Target, a construct of human uteroglobin fused with the PB1m6A9 peptide: SEICPSFQRVIETLLMDTPSSYEAAMELFSPDQDMREAGAQLKKLVDTLPQKPRESIIKLMEKIAQSSLSGWRPYIERWTGRLIVGSPSFQRVIETLLMDTPSSYEAAMELFSPDQDMREAGAQLKKLVDTLPQKPRESIIKLMEKIAQSSLCNHHHHHH

Starting binder, a 94-residue minibinder: NDAEKEEKIRKKLIKLIKKIAPEQPELMDKIFDAVGDDPELKEAGKKEVQEFIEKSHKELLKLAGNSPRLRAIANAFYQLQQDEYKIFVDALDN

This is the structural model for those sequences.
């Protein structure tokens, strides 16, 4: 997997579980107050989606993780000496979702050959995320960076 | 018709992207090994990778033609290539 289990838990609780479960998953990464508030705002928006779009978004994330465009992990880990939290492909999709136009986000999704349900769910999510002010969106990106640096996800390898 | 023609080109564009995508980290990895600690080789290597990225982008844009949608896909891949290039540069400079 290109996503560490603790971060995968945050994404799964965001999409499929209660606000309290999501908050608990997020707390493992010691978010600051801005990050907590932004996460709660995002959770509230995501909870307005019906179950099918939420399930389609999870399948899209799995498709991104399994894509040949996400097969960079061995090279990056070799160059940096670190396990990575998520592939650059996954990070690019999240950044366009949070910080870019709907057309740019749609183009980023197309790299991963989404089916029609995935396209529709992604567009619904983008529309919701675009209602957030810039500060919450930036706080979510900073949370993702904090997760990437967390000892729960970023262990330097010492194997035999 | 125009929609069918664009869809055929989109499929070709994605296929080309999937062909190019593994070539970039393979090139970067070979360069990473070859340059060692030599600053001049590191700079030459960075330039070589950037030229690969720019050439790839020009090829994808040529295939995309004047379609705004297809050009956006080419640009999304270009941004991904640049993200990965930054990781490579950071690794070389440490």
């Amino acid at each position: 997997s290109e996503i560490c289990p603790s971060f995968q838990r945050v994404i799964e609780t965001l999409l499929m579980d209660t606000p309290s479960s999501y908050e608990a998953a997020m707390e493992l990464f010691s978010p600051d107050q801005d990050m907590r508030e932004a996460g709660a705002q995002l959770k509230k928006l995501v909870d307005t989606l019906p179950q099918k779009p939420r399930e389609s978004i999870i399948k899209l994330m799995e498709k991104i993780a399994q894509s040949s465009l996400s097969g960079w992990r061995p090279y990056i880990e070799r160059w940096t000496g670190r396990l990575i939290v998520g592939s650059p492909s996954f990070q690019r999709v999240i950044e366009t979702l949070l910080m870019d136009t709907p057309s740019s986000y749609e183009a980023a999704m197309e790299l991963f050959s989404p089916d029609q349900d995935m396209r529709e769910a992604g567009a619904q999510l983008k529309k919701l995320v675009d209602t957030l002010p810039q500060k919450p969106r930036e706080s979510i990106i900073k949370l993702m960076e904090k997760i990437a640096q967390s000892s729960l996800c970023n262990h330097h390898h010492h194997h035999h | 018709n125009d929609a069918e023609k664009e869809e055929k080109i989109r499929k070709k564009l994605i296929k080309l992207i999937k062909k190019i995508a593994p070539e970039q980290p393979e090139l970067m990895d070979k360069i990473f090994d070859a340059v060692g600690d030599d600053p001049e080789l590191k700079e030459a290597g960075k330039k070589e990778v950037q030229e690969f990225i720019e050439k790839s982008h020009k090829e994808l844009l040529k295939l995309a033609g004047n379609s705004p949608r297809l050009r956006a896909i080419a640009n999304a891949f270009y941004q991904l290539q640049q993200d990965e290039y930054k990781i490579f540069v950071d690794a070389l400079d440490n």

The site is mostly helical. One side offers the target's aromatic W72, Y75 and W79, with I76 and R78 alongside. The rest includes P88, the charged R92 and E95, and a largely nonpolar patch of L69, A107, A108 and L111 bordered by E110. The binder meets it with helices 1 and 3.

All structures and binding effects here are inferred by computation, not observed. Mutations are always in the binder, and each trial is compared with the parent, the best design up to that point.

Note on P25G+D33E: predicted binding stays put. On binder helix 1, P25 rests against the target's W72 and Y75, and D33 forms a salt bridge with target R78. Glycine only grazes the rings and the longer glutamate loses the bridge. A new backbone hydrogen bond from binder A21 to target W72 may compensate, though binder E84 loses its own bond to that tryptophan. The parent stays.

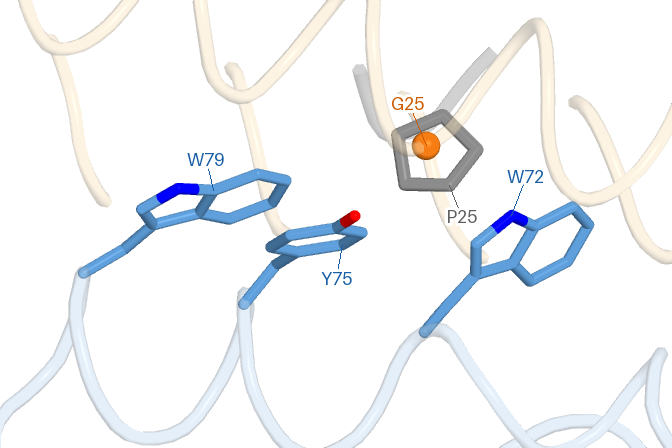
P25G beside target W72, Y75 and W79, with the old side chain in gray, the new one in orange and target residues in blue. Throughout, dashed lines are the polar contacts of just the one model drawn; the text counts only contacts that most of the models share.

If we introduce Q79L, the model shows steady binding. Both side chains lie against target R92 from helix 3. An arginine's nonpolar stem can accommodate either, and leucine alone is not enough to replace the parent.

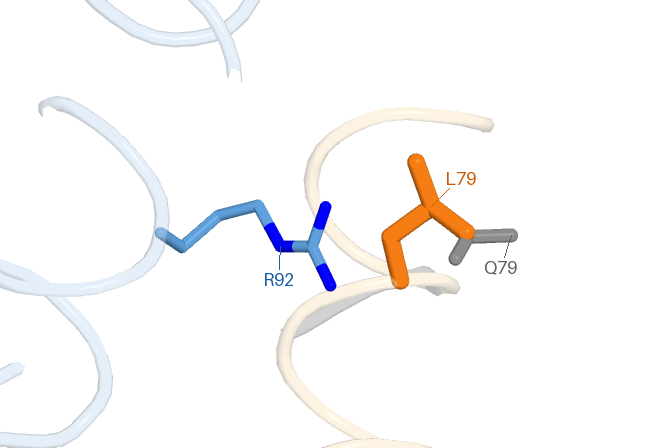
Q79L beside target R92.

Carrying I17Y+F32T+F77H+I87A, the binder is expected to attach less firmly. In the parent, I17, F32 and I87 cover the target's L111, W79 and I76 respectively, while F77 skims target L69 and L111. The mutant cannot be placed reliably, so its contacts are unknown. Making several greasy side chains smaller or more polar at once is a plausible cause, and the set is dropped.

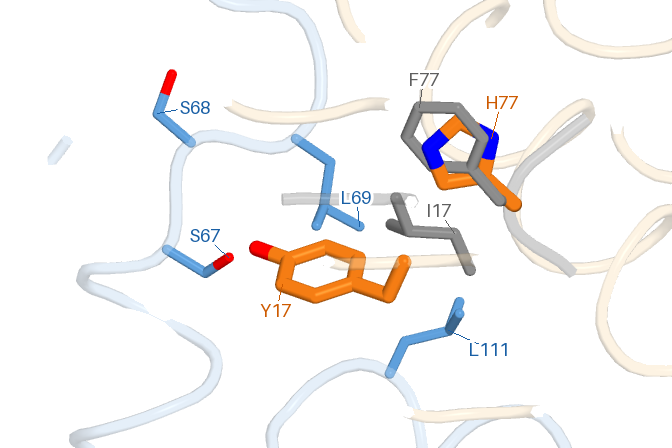
I17Y and F77H near target S67, S68, L69 and L111.

If L80I+A91G is applied, computed binding stays flat. On helix 3, isoleucine keeps the leucine's contact with target S89 but trades P88 for R92. Glycine at 91 withdraws most of alanine's contact with target W79. These small changes in shape seem tolerable, but neither is kept.

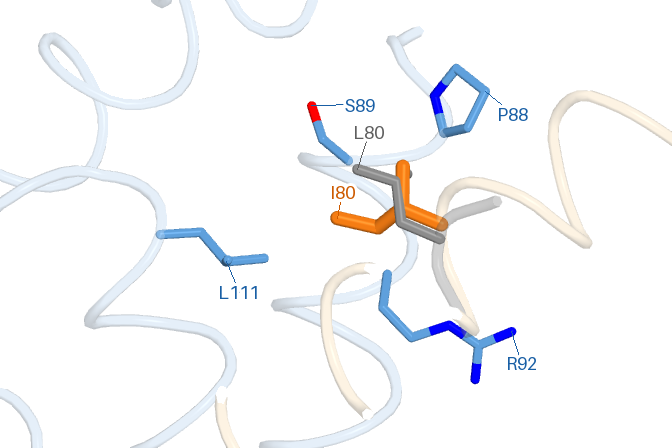
L80I among target P88, S89, R92 and L111.

In our computational screen, P25D is predicted to leave binding unchanged. Aspartate still lies against target W72 and Y75, although binder I17, A21 and Q24 lose their contacts. Proline is evidently not essential in this parent, which is retained.

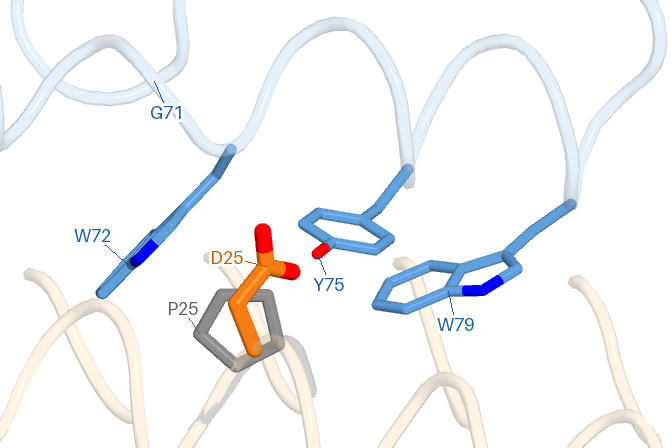
P25D near target G71, W72, Y75 and W79.

Predicted affinity class for P25A+F32N+E84H+F88W: unaltered. A25 stays against target W72 and Y75, and both N32 and W88 still reach target W79. Histidine at 84 gives up the glutamate's hydrogen bond to target W72 while adding contact with I76. Gains and losses could be cancelling, and none of these is adopted.

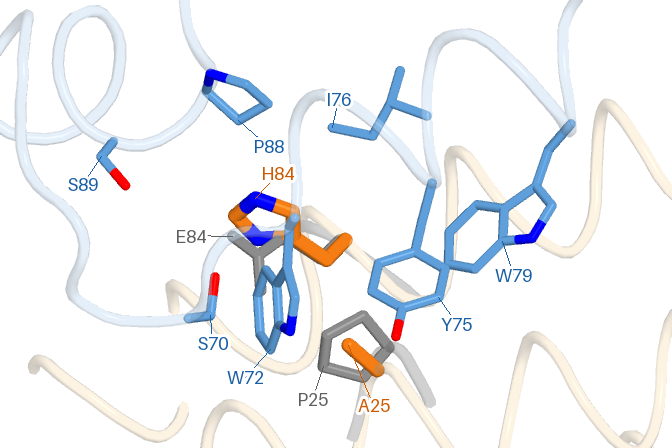
E84H and P25A with target S70, W72, Y75, I76, W79, P88 and S89.

Note on E84G: predicted binding goes up. The helix 3 glutamate hydrogen-bonds to target W72 and leans on P88, whereas glycine hardly reaches W72. Meanwhile binder F77 settles onto target L69. One reading is that holding a carboxylate among nonpolar groups costs more than its hydrogen bond repays, although histidine here brought no net gain in the previous combination. E84G enters the parent.

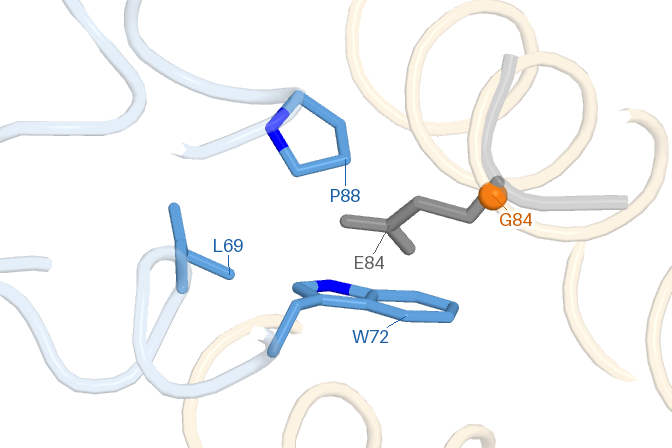
E84G beside target L69, W72 and P88.

If we introduce K18Q+R69F+Q79L+D83R, the model shows tighter binding. On helix 1, Q18 keeps the lysine's hydrogen bond to target S113 and adds a backbone-mediated one with S68. On helix 3, F69 lies across target E106, A107 and E110, where arginine made little contact, and L79 stays against target R92.

R83 exchanges the aspartate's salt bridge with target R92 for one with E95, hydrogen-bonds to Q91 and touches P88, at the price of sitting near R92's positive charge. Q79L was neutral alone, which points toward the other mutations without singling one out. All four are carried forward.

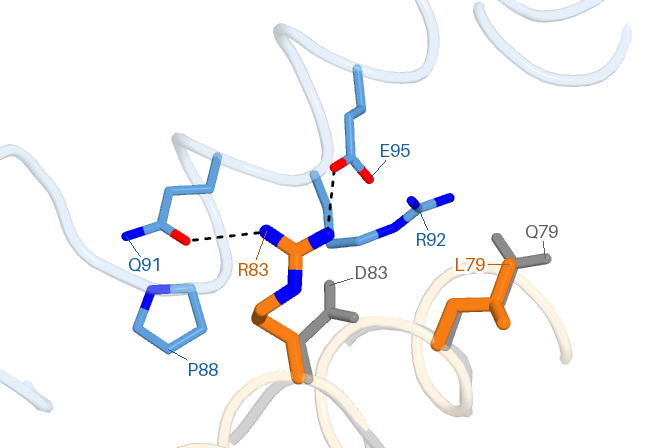
D83R and Q79L near target P88, Q91, R92 and E95.

Carrying A21L+M28W+F77V+R83N, the binder is expected to attach far less firmly. L21 still meets target L69 and W28 still meets target W72 and W79, but with more bulk to fit in. V77 shifts from target L69 to L111. The short, neutral N83 keeps only a hydrogen bond to target E95 out of the arginine's network. Crowding and the lost salt bridge could both contribute, and the parent stays.

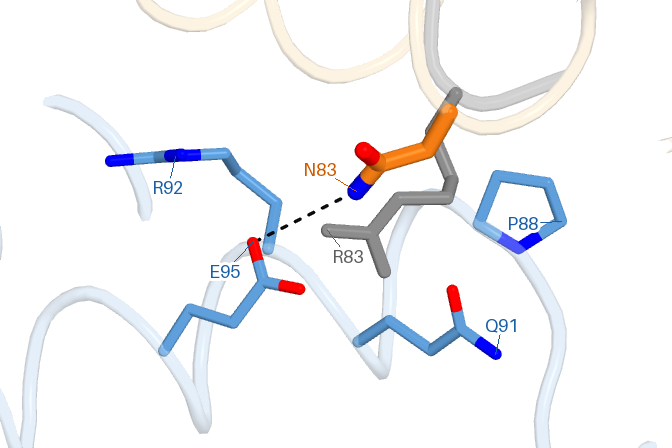
R83N near target P88, Q91, R92 and E95.

If R10K+V35A is applied, computed binding goes down sharply. Both sites are on helix 1. Lysine keeps the arginine's salt bridge to target E110 and its proximity to R119, and position 35 has no lasting target contact either way, so the mutated residues' contacts do not explain the drop. Elsewhere, binder Q18, M28 and L80 lose their links to target S68, W79 and W72 respectively, perhaps because the helices sit differently. The pair is discarded.

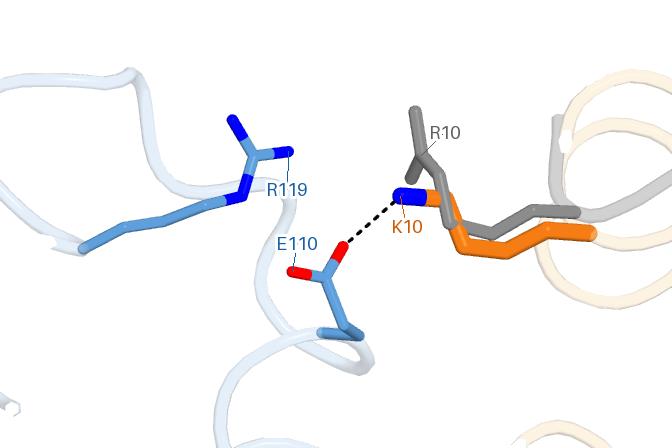
R10K beside target E110 and R119.

In our computational screen, D33I+F69Y+G84L+A91N is predicted to leave binding unchanged. I33 loses an already faint contact with target R78. Y69 hydrogen-bonds to target E110 but leaves E106 and A107. L84 fills the space by target W72, I76 and W79, and N91 reaches target T80 as well as W79. Position 84 can apparently hold a nonpolar side chain, at least in this company, but the parent is unchanged.

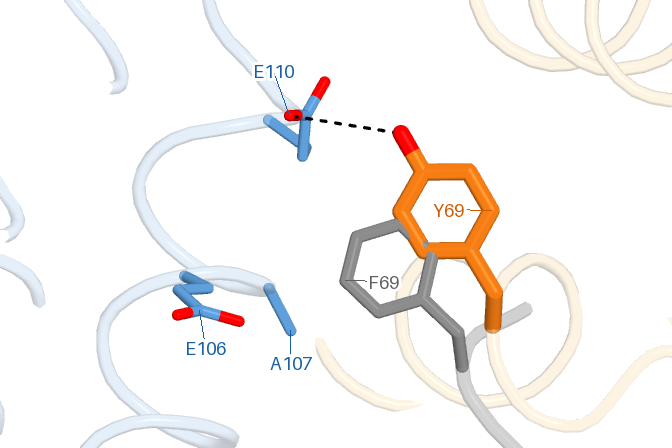
F69Y beside target E106, A107 and E110.

Predicted affinity class for F77Y: compromised. The helix 3 ring rests against target L69 with or without the hydroxyl, which finds no hydrogen-bond partner on the target. Binder Q18 also loses its bond with target S68, which may account for the decline. The parent keeps F77.

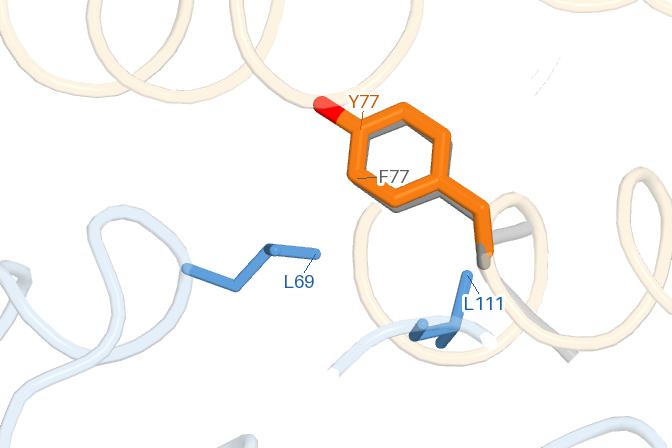
F77Y beside target L69 and L111.

Note on I20H+F77Y: predicted binding goes up. Position 20, on helix 1, has no lasting target contact as either residue. Yet Y77 now reaches target L111 as well as L69, binder Q18 adds contact with target L69 and a hydrogen bond to the L111 backbone, and binder P22 meets target S68. Since F77Y alone was unfavorable, I20H makes the difference, possibly by altering how the binder's helices fit together. It is not tested alone, and both mutations join the parent.

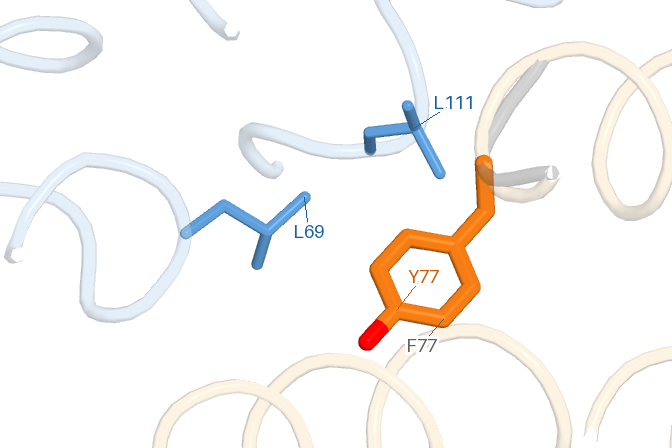
F77Y, made together with I20H, beside target L69 and L111.

If we introduce A76R+L79M, the model shows much looser binding. The small A76 on helix 3 sits against target A108. Arginine there gains a salt bridge to target D100 but brings positive charge near R92, while M79 largely loses the leucine's contact with R92. Binder Y77 leaves target L111, and binder L80 leaves target L69 and W72. A long side chain may be prying the helix off this patch, so far as the pair lets us judge. Neither is kept.

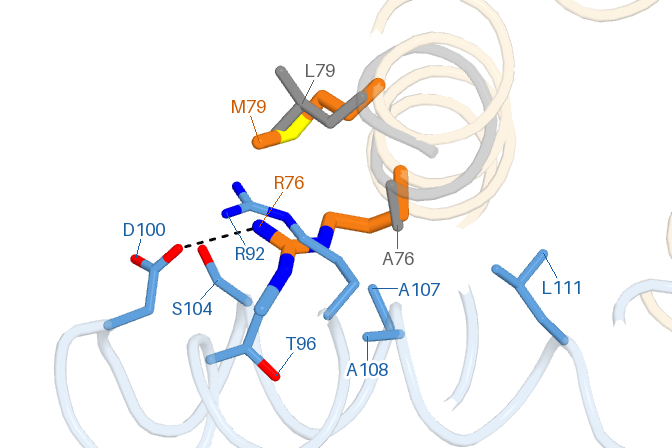
A76R and L79M among target R92, T96, D100, S104, A107, A108 and L111.

Carrying E26D+I87F, the binder is expected to attach with equal firmness. Either acid at 26 only brushes target Y75. F87 keeps the isoleucine's contact with target I76 and extends to I84, P88 and Q91. There seems to be room for a ring here, but the wider contact brings no net benefit and the parent stays.

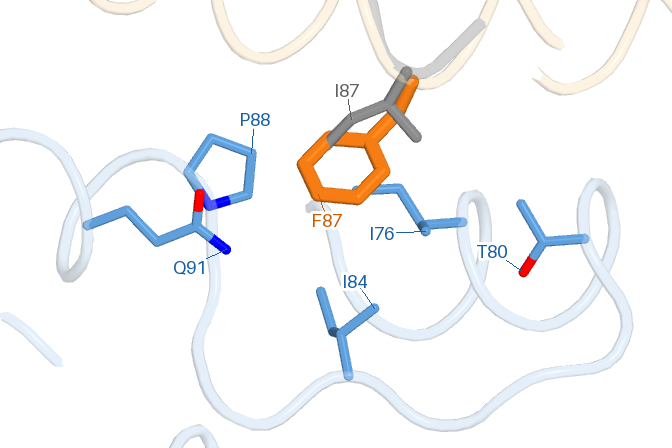
I87F among target I76, T80, I84, P88 and Q91.

If P25G is applied, computed binding goes down steeply. Glycine again loses most of the contact with target W72 and Y75, and now binder I14, I17 and Q18 also lose links to target E110, L111 and S68 respectively. Its flexibility may unsettle helix 1. The same mutation was tolerated alongside D33E in the starting design, so its cost appears to depend on context. P25 is retained.

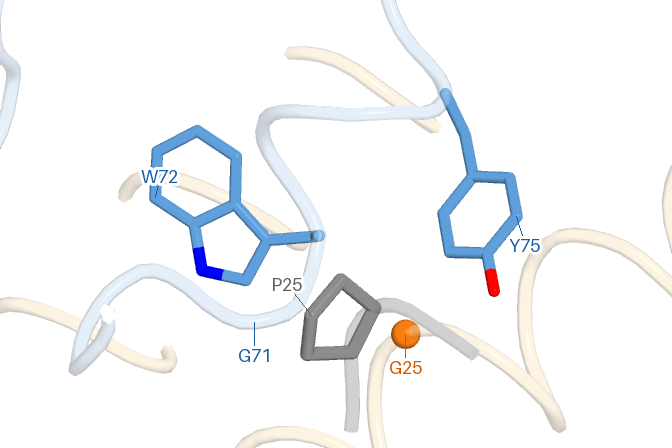
P25G beside target G71, W72 and Y75.

In our computational screen, Q18K+M28Q+L79Q+R83D is predicted to weaken binding. This restores three starting residues and puts a polar glutamine against target W72 and W79. K18 keeps the bonds with target S68 and S113 but loses L69 and the L111 backbone. Q79 still meets target R92, and D83 regains its salt bridge there while giving up P88, Q91 and E95. The result fits a preference for Q18 and R83, though M28Q could share the blame. The set is dropped.

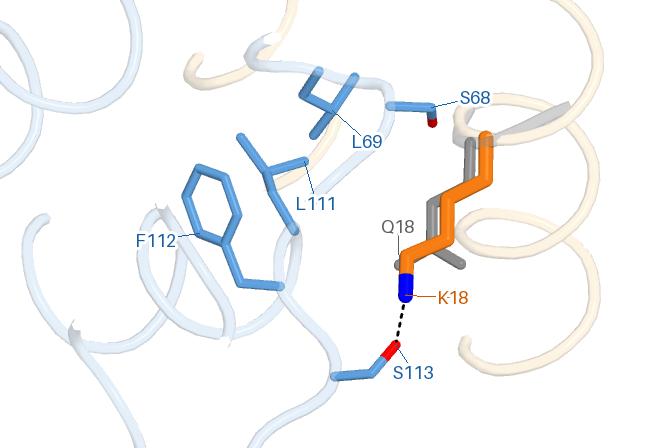
Q18K among target S68, L69, L111, F112 and S113.

Predicted affinity class for L80Y+F88S: severely compromised. Y80 keeps the leucine's contacts with target L69, W72, P88 and S89, and adds hydrogen bonds to W72 and the L69 backbone. S88 still touches target W79, with much less surface than phenylalanine offers. Binder M28 loses target W72 and binder Y77 loses target L111. Crowding at 80, poorer cover at 88 or both may outweigh the new bonds, and the parent stands.

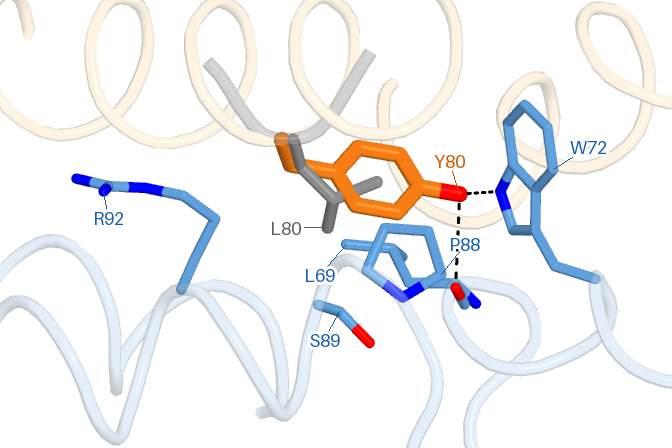
L80Y among target L69, W72, P88, S89 and R92.

The best design overall carries K18Q+I20H+R69F+F77Y+Q79L+D83R+E84G. It has a confidently modelled interface and is predicted to bind far better than the start.

Final sequence: NDAEKEEKIRKKLIKLIQKHAPEQPELMDKIFDAVGDDPELKEAGKKEVQEFIEKSHKELLKLAGNSPFLRAIANAYYLLQQRGYKIFVDALDN

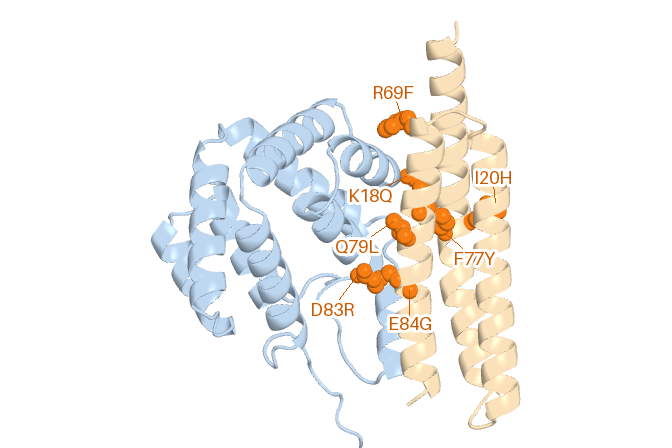
The final complex, with the target in pale blue, the binder in pale orange and side chains that differ from the start as orange spheres.

For this target, the predictions favor well-fitted nonpolar cover. Binder P25, M28, F32 and F88 cover the target's aromatic cluster of W72, Y75 and W79. Binder I17, Y77 and L80 engage the region around target L69 and L111, while F69, I73 and a small residue at 76 lie over target A107 and A108. Tyrosine at 77 is favored only together with H20.

Around that core, the models favor polar side chains that can reach several partners: Q18 at the target's S68, L111 backbone and S113, and R83 at its Q91 and E95. Binder R10 pairs with target E110, and binder D29 and D33 with target R78. Position 84 does better as glycine than as glutamate, while 87 and 91 appear to allow some variety.

The predictions argue against glycine at 25 in the improved design. Less directly, because the mutations came in groups, they also discourage bulk at 76 or 80, a small polar residue at 88, shortening R83, and combining R10K with V35A. An added salt bridge or hydrogen bond is not expected to help if the surrounding nonpolar fit suffers.